# Antibody swaps at the surface of a Bradyrhizobium DUF6894 protein

The antibody Fv covered a surface where a helix lies beside the strands of its target, a DUF6894 domain-containing protein from an unclassified Bradyrhizobium. This patch mixed hydrophobic side chains with charged groups and exposed backbone. All structures and binding effects described here were computed, and none was measured.

Target sequence: MPRYSFHLNRNDKAALDIAGLTFLDHQAAWEEATMACGEMIRTIDGHLQPGAGWRMEVTDEAGKLIYRLRFIAESFE

Starting Fv: VH: EVKLLESGPGLVAPSESLSITCTISGFSRKLYGASWIRQPPGKGLEWLGVISAEGKTNFNSLFKSRLSITRDNSKSQVFLEMDSLQTDDTAMYYCAKHIFNKIMNYWGQGTSVTVSS VL: EIVMTQSPKFMSTSIGDRVNITCKATQNVEEFVTWYQQKPGQSPQALIFLADERFTGVPARFTGSGSGTDFTLTINNVKSEDLADYFCLQNYNGIGTFGSGTKLEIK

Predicted complex (target, then binder):
């Protein structure tokens, strides 16, 4: 089964990385990444500061980017 | 709803081994680490060790020779084994889950372990 | 080994006060510090992660600050329910270290 790496970070902070987990295919890895982002959003509970953003990236074993998800808060006055 | 539940023996005789299972329900994913923490009566928190999402383990050097941590992702379970218990190993034992190995976002309620003859 | 030096060990304060609790790391841990509250008879509950992010359900009067080696938990407008022990945790490179704790009493 192929291996994937997962990279989560805020724009201006060090990344949180998990490397070399096995999944059935790209779709399974994307689903896992999406669920992890959902957990992170729930953990913040609306405290995501305007101007800050989070990025989740999934790479294959060769380091090729295959999936990216971003969530961003902005304020307008 | 994510819940962590520790299940252990309660009472252990001196020099015997401790086995505790942490079952994580409401969460069936792989992008998490899990750690074990204990708290002796009336004292602070002692970090024992961790197993990462990748399956790598790290242990508190004071306990390293006596600890083993394993995981079974198909059952969403994490296991602590500790050898050669003495009375000063009496404590509340907790498991905790980490988002991306770093953010410890859920703790179990703990399981009490008393080491006594 | 990364040591977290937490201070003060004990603090007595009044309702409405502002309280600062500090943790200093013996080396750069970036922002990988988490703060916990443990009320009497309960398991620890998470307050702040990544040095400055509040966990879900944590009142805004709790704030975290710092990076690198110096970290602060601030409790503004202390309430009676804030009677607890407070701990910092670093887990920068896969090995965790707790501070020794701060006992907060409310007068």
């Amino acid at each position: 089964m192929p291996r994937y790496s997962f990279h989560l970070n805020r724009n201006d902070k060090a990344a949180l990385d998990i490397a070399g987990l096995t999944f059935l295919d790209h779709q399974a890895a994307w689903e896992e990444a999406t669920m992890a982002c959902g957990e992170m959003i729930r953990t913040i509970d609306g405290h995501l500061q305007p101007g800050a953003g989070w990025r989740m990236e999934v790479t294959d074993e060769a380091g090729k980017l295959i999936y990216r998800l971003r969530f961003i808060a902005e304020s307008f006055e | 709803e994510v819940k962590l539940l520790e299940s252990g023996p309660g009472l252990v005789a001196p020099s015997e081994s401790l086995s505790i299972t942490c079952t994580i329900s409401g969460f069936s994913r792989k992008l998490y680490g899990a750690s074990w923490i204990r708290q002796p009566p009336g004292k602070g928190l002692e970090w024992l060790g961790v197993i990462s999402a990748e399956g790598k383990t790290n242990f508190n050097s004071l306990f390293k020779s006596r600890l083993s941590i394993t995981r079974d992702n198909s059952k969403s379970q994490v296991f602590l084994e500790m050898d050669s218990l003495q009375t000063d190993d009496t404590a509340m034992y907790y498991c905790a889950k980490h988002i991306f190995n770093k953010i410890m976002n859920y703790w179990g309620q703990g399981t009490s372990v008393t080491v006594s003859s | 080994e990364i040591v977290m030096t937490q201070s003060p060990k004990f603090m007595s304060t009044s309702i409405g006060d502002r309280v600062n609790i500090t943790c200093k790391a013996t080396q750069n841990v970036e922002e990988f510090v988490t703060w916990y509250q443990q009320k009497p008879g309960q398991s620890p509950q998470a307050l702040i992660f990544l040095a400055d992010e509040r966990f879900t359900g944590v009142p805004a009067r709790f704030t975290g600050s710092g990076s690198g080696t110096d970290f602060t938990l601030t409790i503004n407008n202390v309430k009676s329910e804030d009677l607890a022990d407070y701990f910092c945790l670093q887990n920068y490179n896969g090995i965790g270290t707790f501070g020794s704790g701060t006992k907060l009493e409310i007068k």

H: and L: mark the binder's heavy and light chains, and unprefixed residues belong to the target. Numbering is sequential along each chain. Each step was compared with the baseline, the best design up to that point.

## Step 1. L:Glu30→Asp and L:Thr56→Ala

These swaps were predicted to be harmless but no improvement, so the baseline stayed. L:Asp30 only grazed Ala14, as the glutamate had. L:Ala56 lost threonine's hydrogen bonds to the backbone of Arg42 and Thr43, but kept the main-chain bond to Thr43 and contact with Asp45, which may have sufficed.

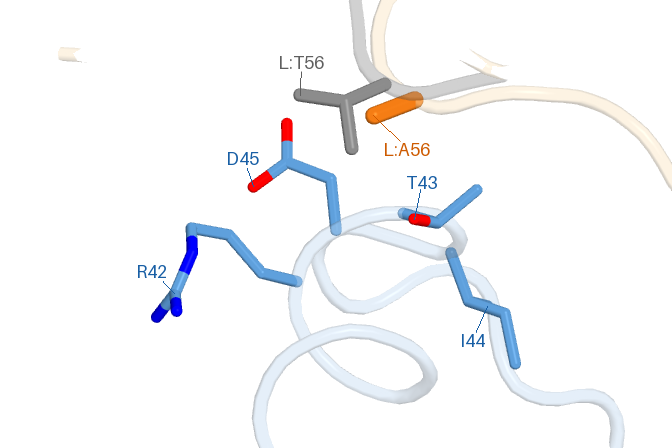
L:Thr56→Ala near Arg42, Thr43 and Asp45, with the old side chain gray, the new one orange and target residues blue. Only one of the repeated predictions is pictured each time, with dashes for its possible hydrogen bonds; only those that persist from model to model count as bonds in the text.

## Step 2. H:Leu31→Phe and L:Phe32→Ser

The pair was predicted to be harmful and was dropped. In CDR-H1, H:Phe31 kept leucine's neighbours and reached Leu21, but lost the backbone hydrogen bond to Glu32. The small, polar L:Ser32 gave up the ring's contacts with Ala14 and Leu16. Either loss could have mattered.

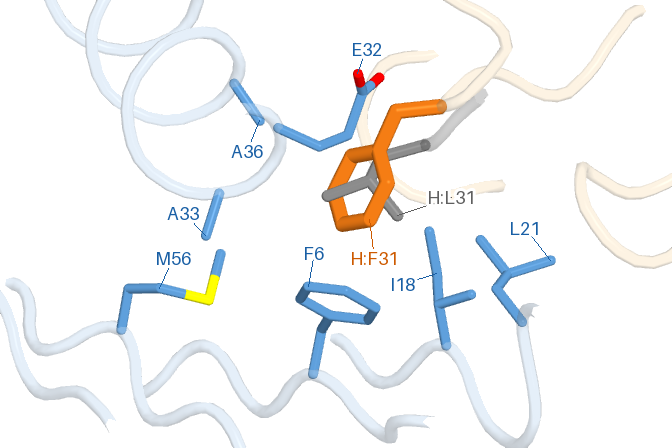
H:Leu31→Phe among Phe6, Ile18, Leu21, Glu32 and Ala36.

## Step 3. H:Phe27→Tyr and H:Leu31→Met

Predicted to be harmless, these swaps left the baseline in place. H:Tyr27 added a hydrogen bond to Glu39. The flexible H:Met31 stayed against Phe6 and Ile18, traded Ala36 for Leu21 and lost the backbone bond to Glu32. Gains and losses may have cancelled.

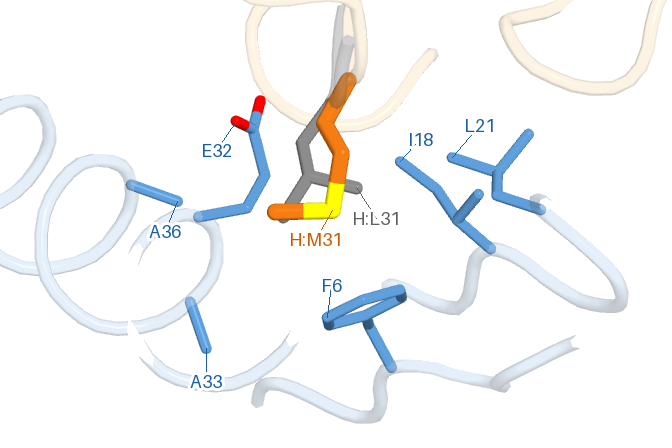
H:Leu31→Met beside Phe6, Ile18, Leu21 and Glu32.

## Step 4. H:Lys30→Gly and L:Phe55→Asn

This combination was predicted to be harmless, with no gain to carry forward. H:Gly30 lost lysine's hydrogen bonds to Thr22 and Glu32 and its contact with Phe23. L:Asn55 merely brushed Thr43, where the ring had rested. Those contacts appeared dispensable in this design.

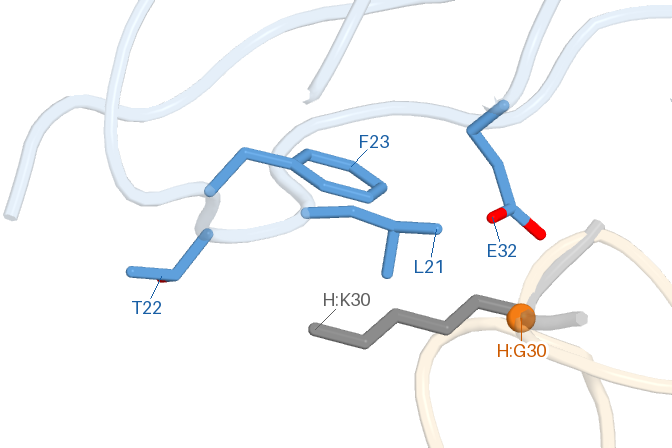
H:Lys30→Gly near Leu21, Thr22, Phe23 and Glu32.

## Step 5. H:Ile99→Phe and H:Asn105→Gln

Together these CDR-H3 swaps were predicted to be helpful, and both entered the baseline. H:Phe99 kept Glu39 and Met40, left Thr43 and reached Leu8 and Ala36, spanning strand and helix. The longer H:Gln105 hydrogen-bonded to Thr43 instead of Glu39. Fuller hydrophobic packing, the new bond or both could explain the gain.

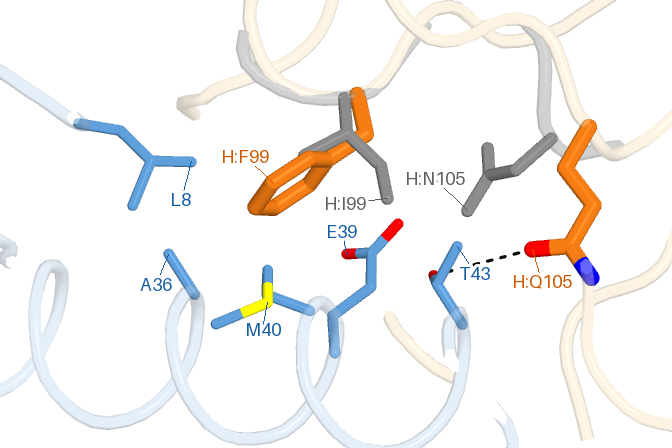
H:Ile99→Phe and H:Asn105→Gln with Leu8, Ala36, Glu39, Met40 and Thr43.

## Step 6. H:Lys30→Tyr and H:Ala53→Phe

The two aromatic swaps were jointly predicted to be harmful and were discarded. H:Tyr30 lost the bond to Thr22's backbone. In CDR-H2, H:Phe53 failed to keep alanine's contact with Ile18, while neighbouring H:Glu54 lost both Ile18 and its bond to Ala19's backbone. The ring at H:53 may have been too bulky.

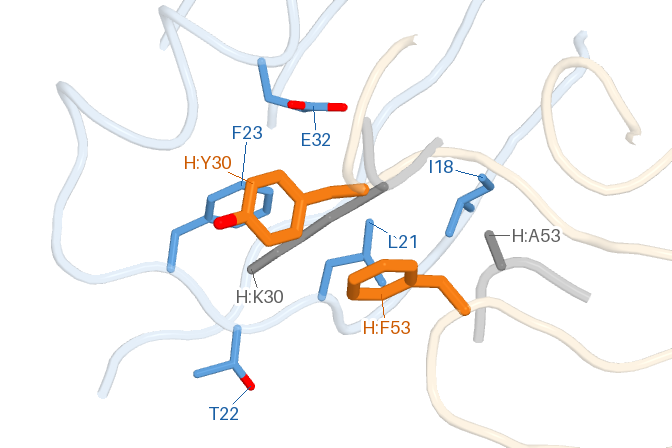
H:Lys30→Tyr and H:Ala53→Phe near Ile18, Thr22, Phe23 and Glu32.

## Step 7. H:Phe27→Trp and H:Phe100→Tyr

This step was predicted to be harmful, and the baseline held. H:Trp27 still lay against Glu39. H:Tyr100 replaced packing against Phe6 with a hydrogen bond to its backbone, and H:Phe99 lost Ala36. A hydroxyl may be costly among Leu8, Leu16, Ile18 and Met56, although the tryptophan could also have been responsible.

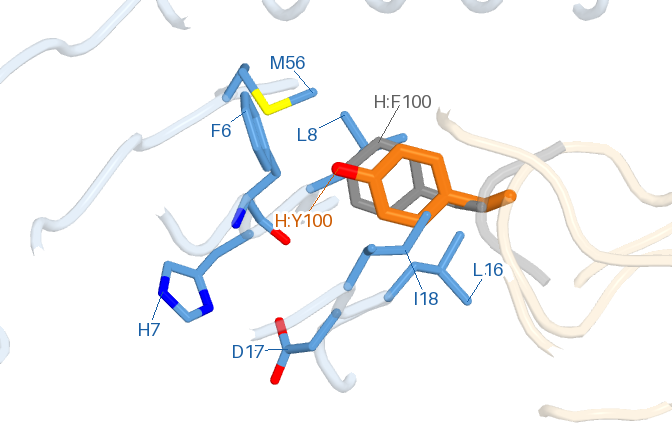
H:Phe100→Tyr among Phe6, Leu8, Leu16, Ile18 and Met56.

## Step 8. H:Ala53→Pro and L:Leu50→Gly

Predicted to be helpful, this pair formed the new baseline. H:Pro53 touched Ile18 as alanine had, while L:Gly50 gave up leucine's contact with Trp54. Elsewhere, H:Phe99 and H:Ile103 gained Ile44, and H:Gln105 bonded to Thr43's backbone. Removing bulk from CDR-L2 may have let CDR-H3 settle against the end of the helix.

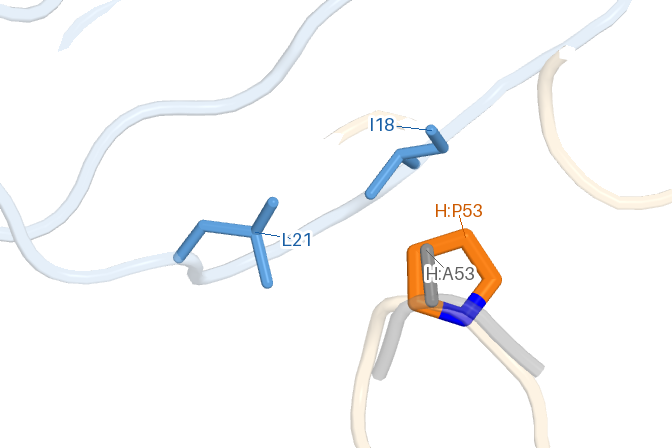
H:Ala53→Pro beside Ile18 and Leu21.

## Step 9. H:Arg29→Met and H:Phe99→Leu

These swaps were predicted to be very harmful, and neither was kept. The uncharged H:Met29 lost arginine's salt bridge and backbone bond to Glu32, and H:Lys30 and H:Leu31 lost their bonds to it too. H:Leu99 kept Met40 and touched Thr43, but left Leu8, Ala36, Glu39 and Ile44. Both loops appeared to loosen their hold on the helix.

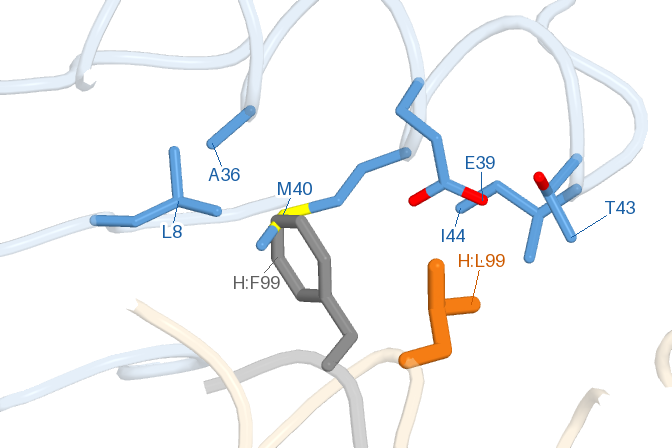
H:Phe99→Leu with Leu8, Ala36, Glu39, Met40, Thr43 and Ile44.

## Step 10. L:Phe49→Met and L:Thr56→Asn

The baseline stayed, as this pair was predicted to be harmful. Framework residue L:Met49 preserved the contact with Ile44. L:Asn56 kept the main-chain bond to Thr43 but lost threonine's bonds to Ile44 and Gly46. Threonine may have fitted the helix end better in this baseline, though alanine had been tolerated earlier.

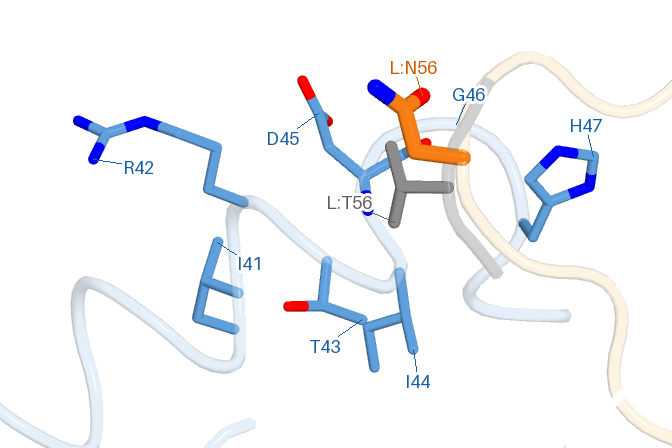
L:Thr56→Asn beside Arg42, Thr43, Ile44, Asp45 and Gly46.

## Step 11. H:Pro53→Ala and H:Phe99→Leu

These swaps were predicted to be harmless and were not adopted. H:Ala53 kept Ile18, whereas H:Leu99 retained only Glu39 of the ring's partners. H:Asn101 gained Ile18, but the contacts did not clearly explain why so much lost packing was tolerated.

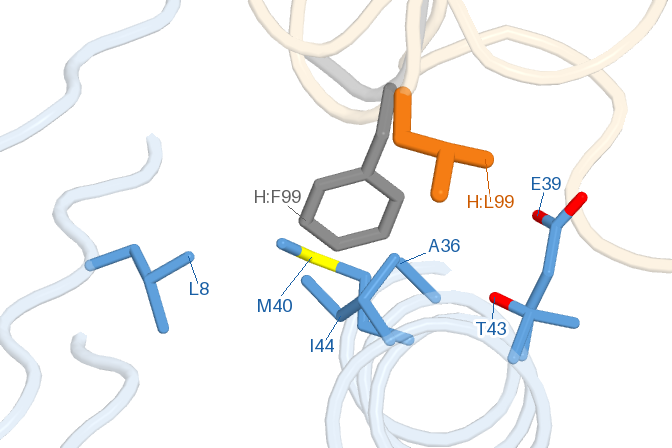
H:Phe99→Leu near Leu8, Ala36, Glu39, Met40 and Ile44.

## Step 12. H:Phe100→Ile and L:Phe49→Tyr

This combination was predicted to be strongly harmful and was dropped. H:Ile100 held Leu8 and Leu16 and gained Met40, but lost Phe6, Asp17, Ile18 and Met56. L:Tyr49 only skimmed Ile44, where phenylalanine had packed. A shorter, branched side chain probably filled the site at H:100 poorly, though the two effects were not separated.

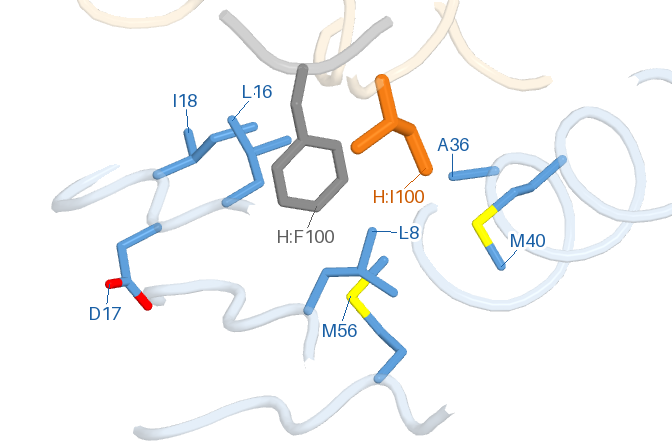
H:Phe100→Ile among Leu8, Leu16, Ile18, Met40 and Met56.

## Step 13. H:Pro53→Ala and L:Arg54→Asn

The pair was predicted to be helpful and was carried forward. H:Ala53 still touched Ile18. L:Asn54, like arginine, only grazed Ile44, and also brushed His47. H:Phe27 gained Gly38, while H:Leu31 lost its backbone bond to Glu32. These small shifts offered no clear explanation.

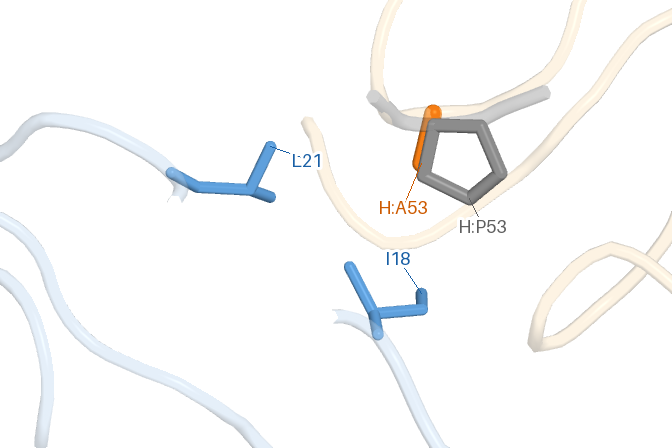
H:Pro53→Ala next to Ile18 and Leu21.

## Step 14. H:Lys30→Arg and H:Phe99→Leu

Predicted to be harmful, these swaps were left out. H:Arg30 reproduced lysine's contacts, but H:Leu99 lost Leu8, Ala36, Met40 and Ile44. The missing ring was the likelier cause, although step 11 suggested that its value depended on the surrounding sequence.

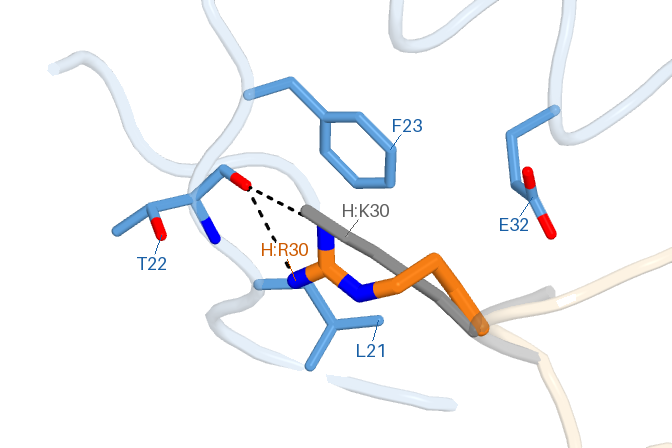
H:Lys30→Arg near Leu21, Thr22, Phe23 and Glu32.

## Step 15. H:Leu31→Phe and L:Phe55→Asn

This step was predicted to be very harmful, so the baseline stood. H:Leu31 had nestled against Phe6, Ile18, Glu32 and Ala36, and L:Phe55 against Ile44. The variant could not be placed reliably on the target, leaving its contacts unknown. Steps 2 and 4 cast more suspicion on H:Phe31, but L:Phe55 had since changed partners and may have mattered more.

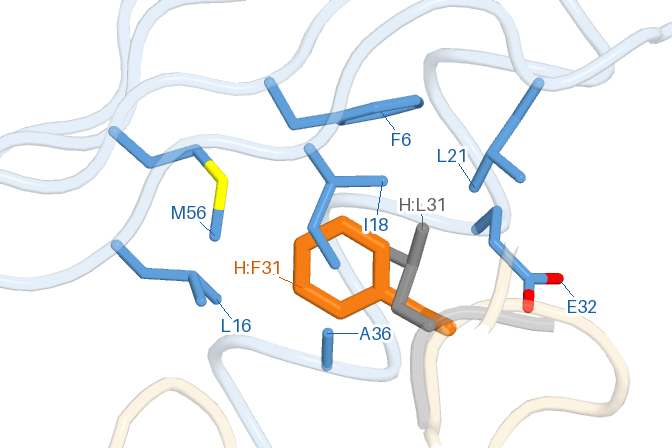
H:Leu31→Phe with Phe6, Ile18, Leu21, Glu32 and Ala36.

## The best design and what the target favors

The best design came from step 13 and was predicted to be far better than the start, with a confidently modelled interface. It carried H:Ile99→Phe, H:Asn105→Gln, L:Leu50→Gly and L:Arg54→Asn, while H:53 had returned to alanine.

Final Fv: VH: EVKLLESGPGLVAPSESLSITCTISGFSRKLYGASWIRQPPGKGLEWLGVISAEGKTNFNSLFKSRLSITRDNSKSQVFLEMDSLQTDDTAMYYCAKHFFNKIMQYWGQGTSVTVSS VL: EIVMTQSPKFMSTSIGDRVNITCKATQNVEEFVTWYQQKPGQSPQALIFGADENFTGVPARFTGSGSGTDFTLTINNVKSEDLADYFCLQNYNGIGTFGSGTKLEIK

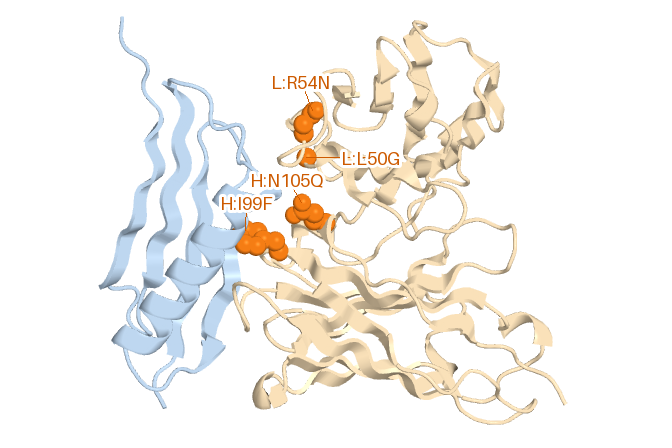
The final complex, with the target pale blue, the binder pale orange and side chains that differ from the start as orange spheres.

Because swaps came in pairs, preferences at single positions remained inferences. The predictions favored a hydrophobic CDR-H3 centre, with H:Phe100 against the strands and H:Phe99 bridging Leu8 and the helix. Beside it, they favored a nonaromatic hydrophobic residue at H:31 and a compact one at H:53, both against Ile18.

Around that centre, the favored designs kept H:Arg29 at Glu32, hydrogen bonds from H:Gln105 and L:Thr56 to the helix end, and L:Phe49 against Ile44. The smaller L:Gly50 and L:Asn54 accompanied gains despite little direct contact.

The predictions disfavored pairs that put rings at H:31 or H:53, tyrosine or isoleucine at H:100, or methionine at H:29. Leucine at H:99 was at best neutral.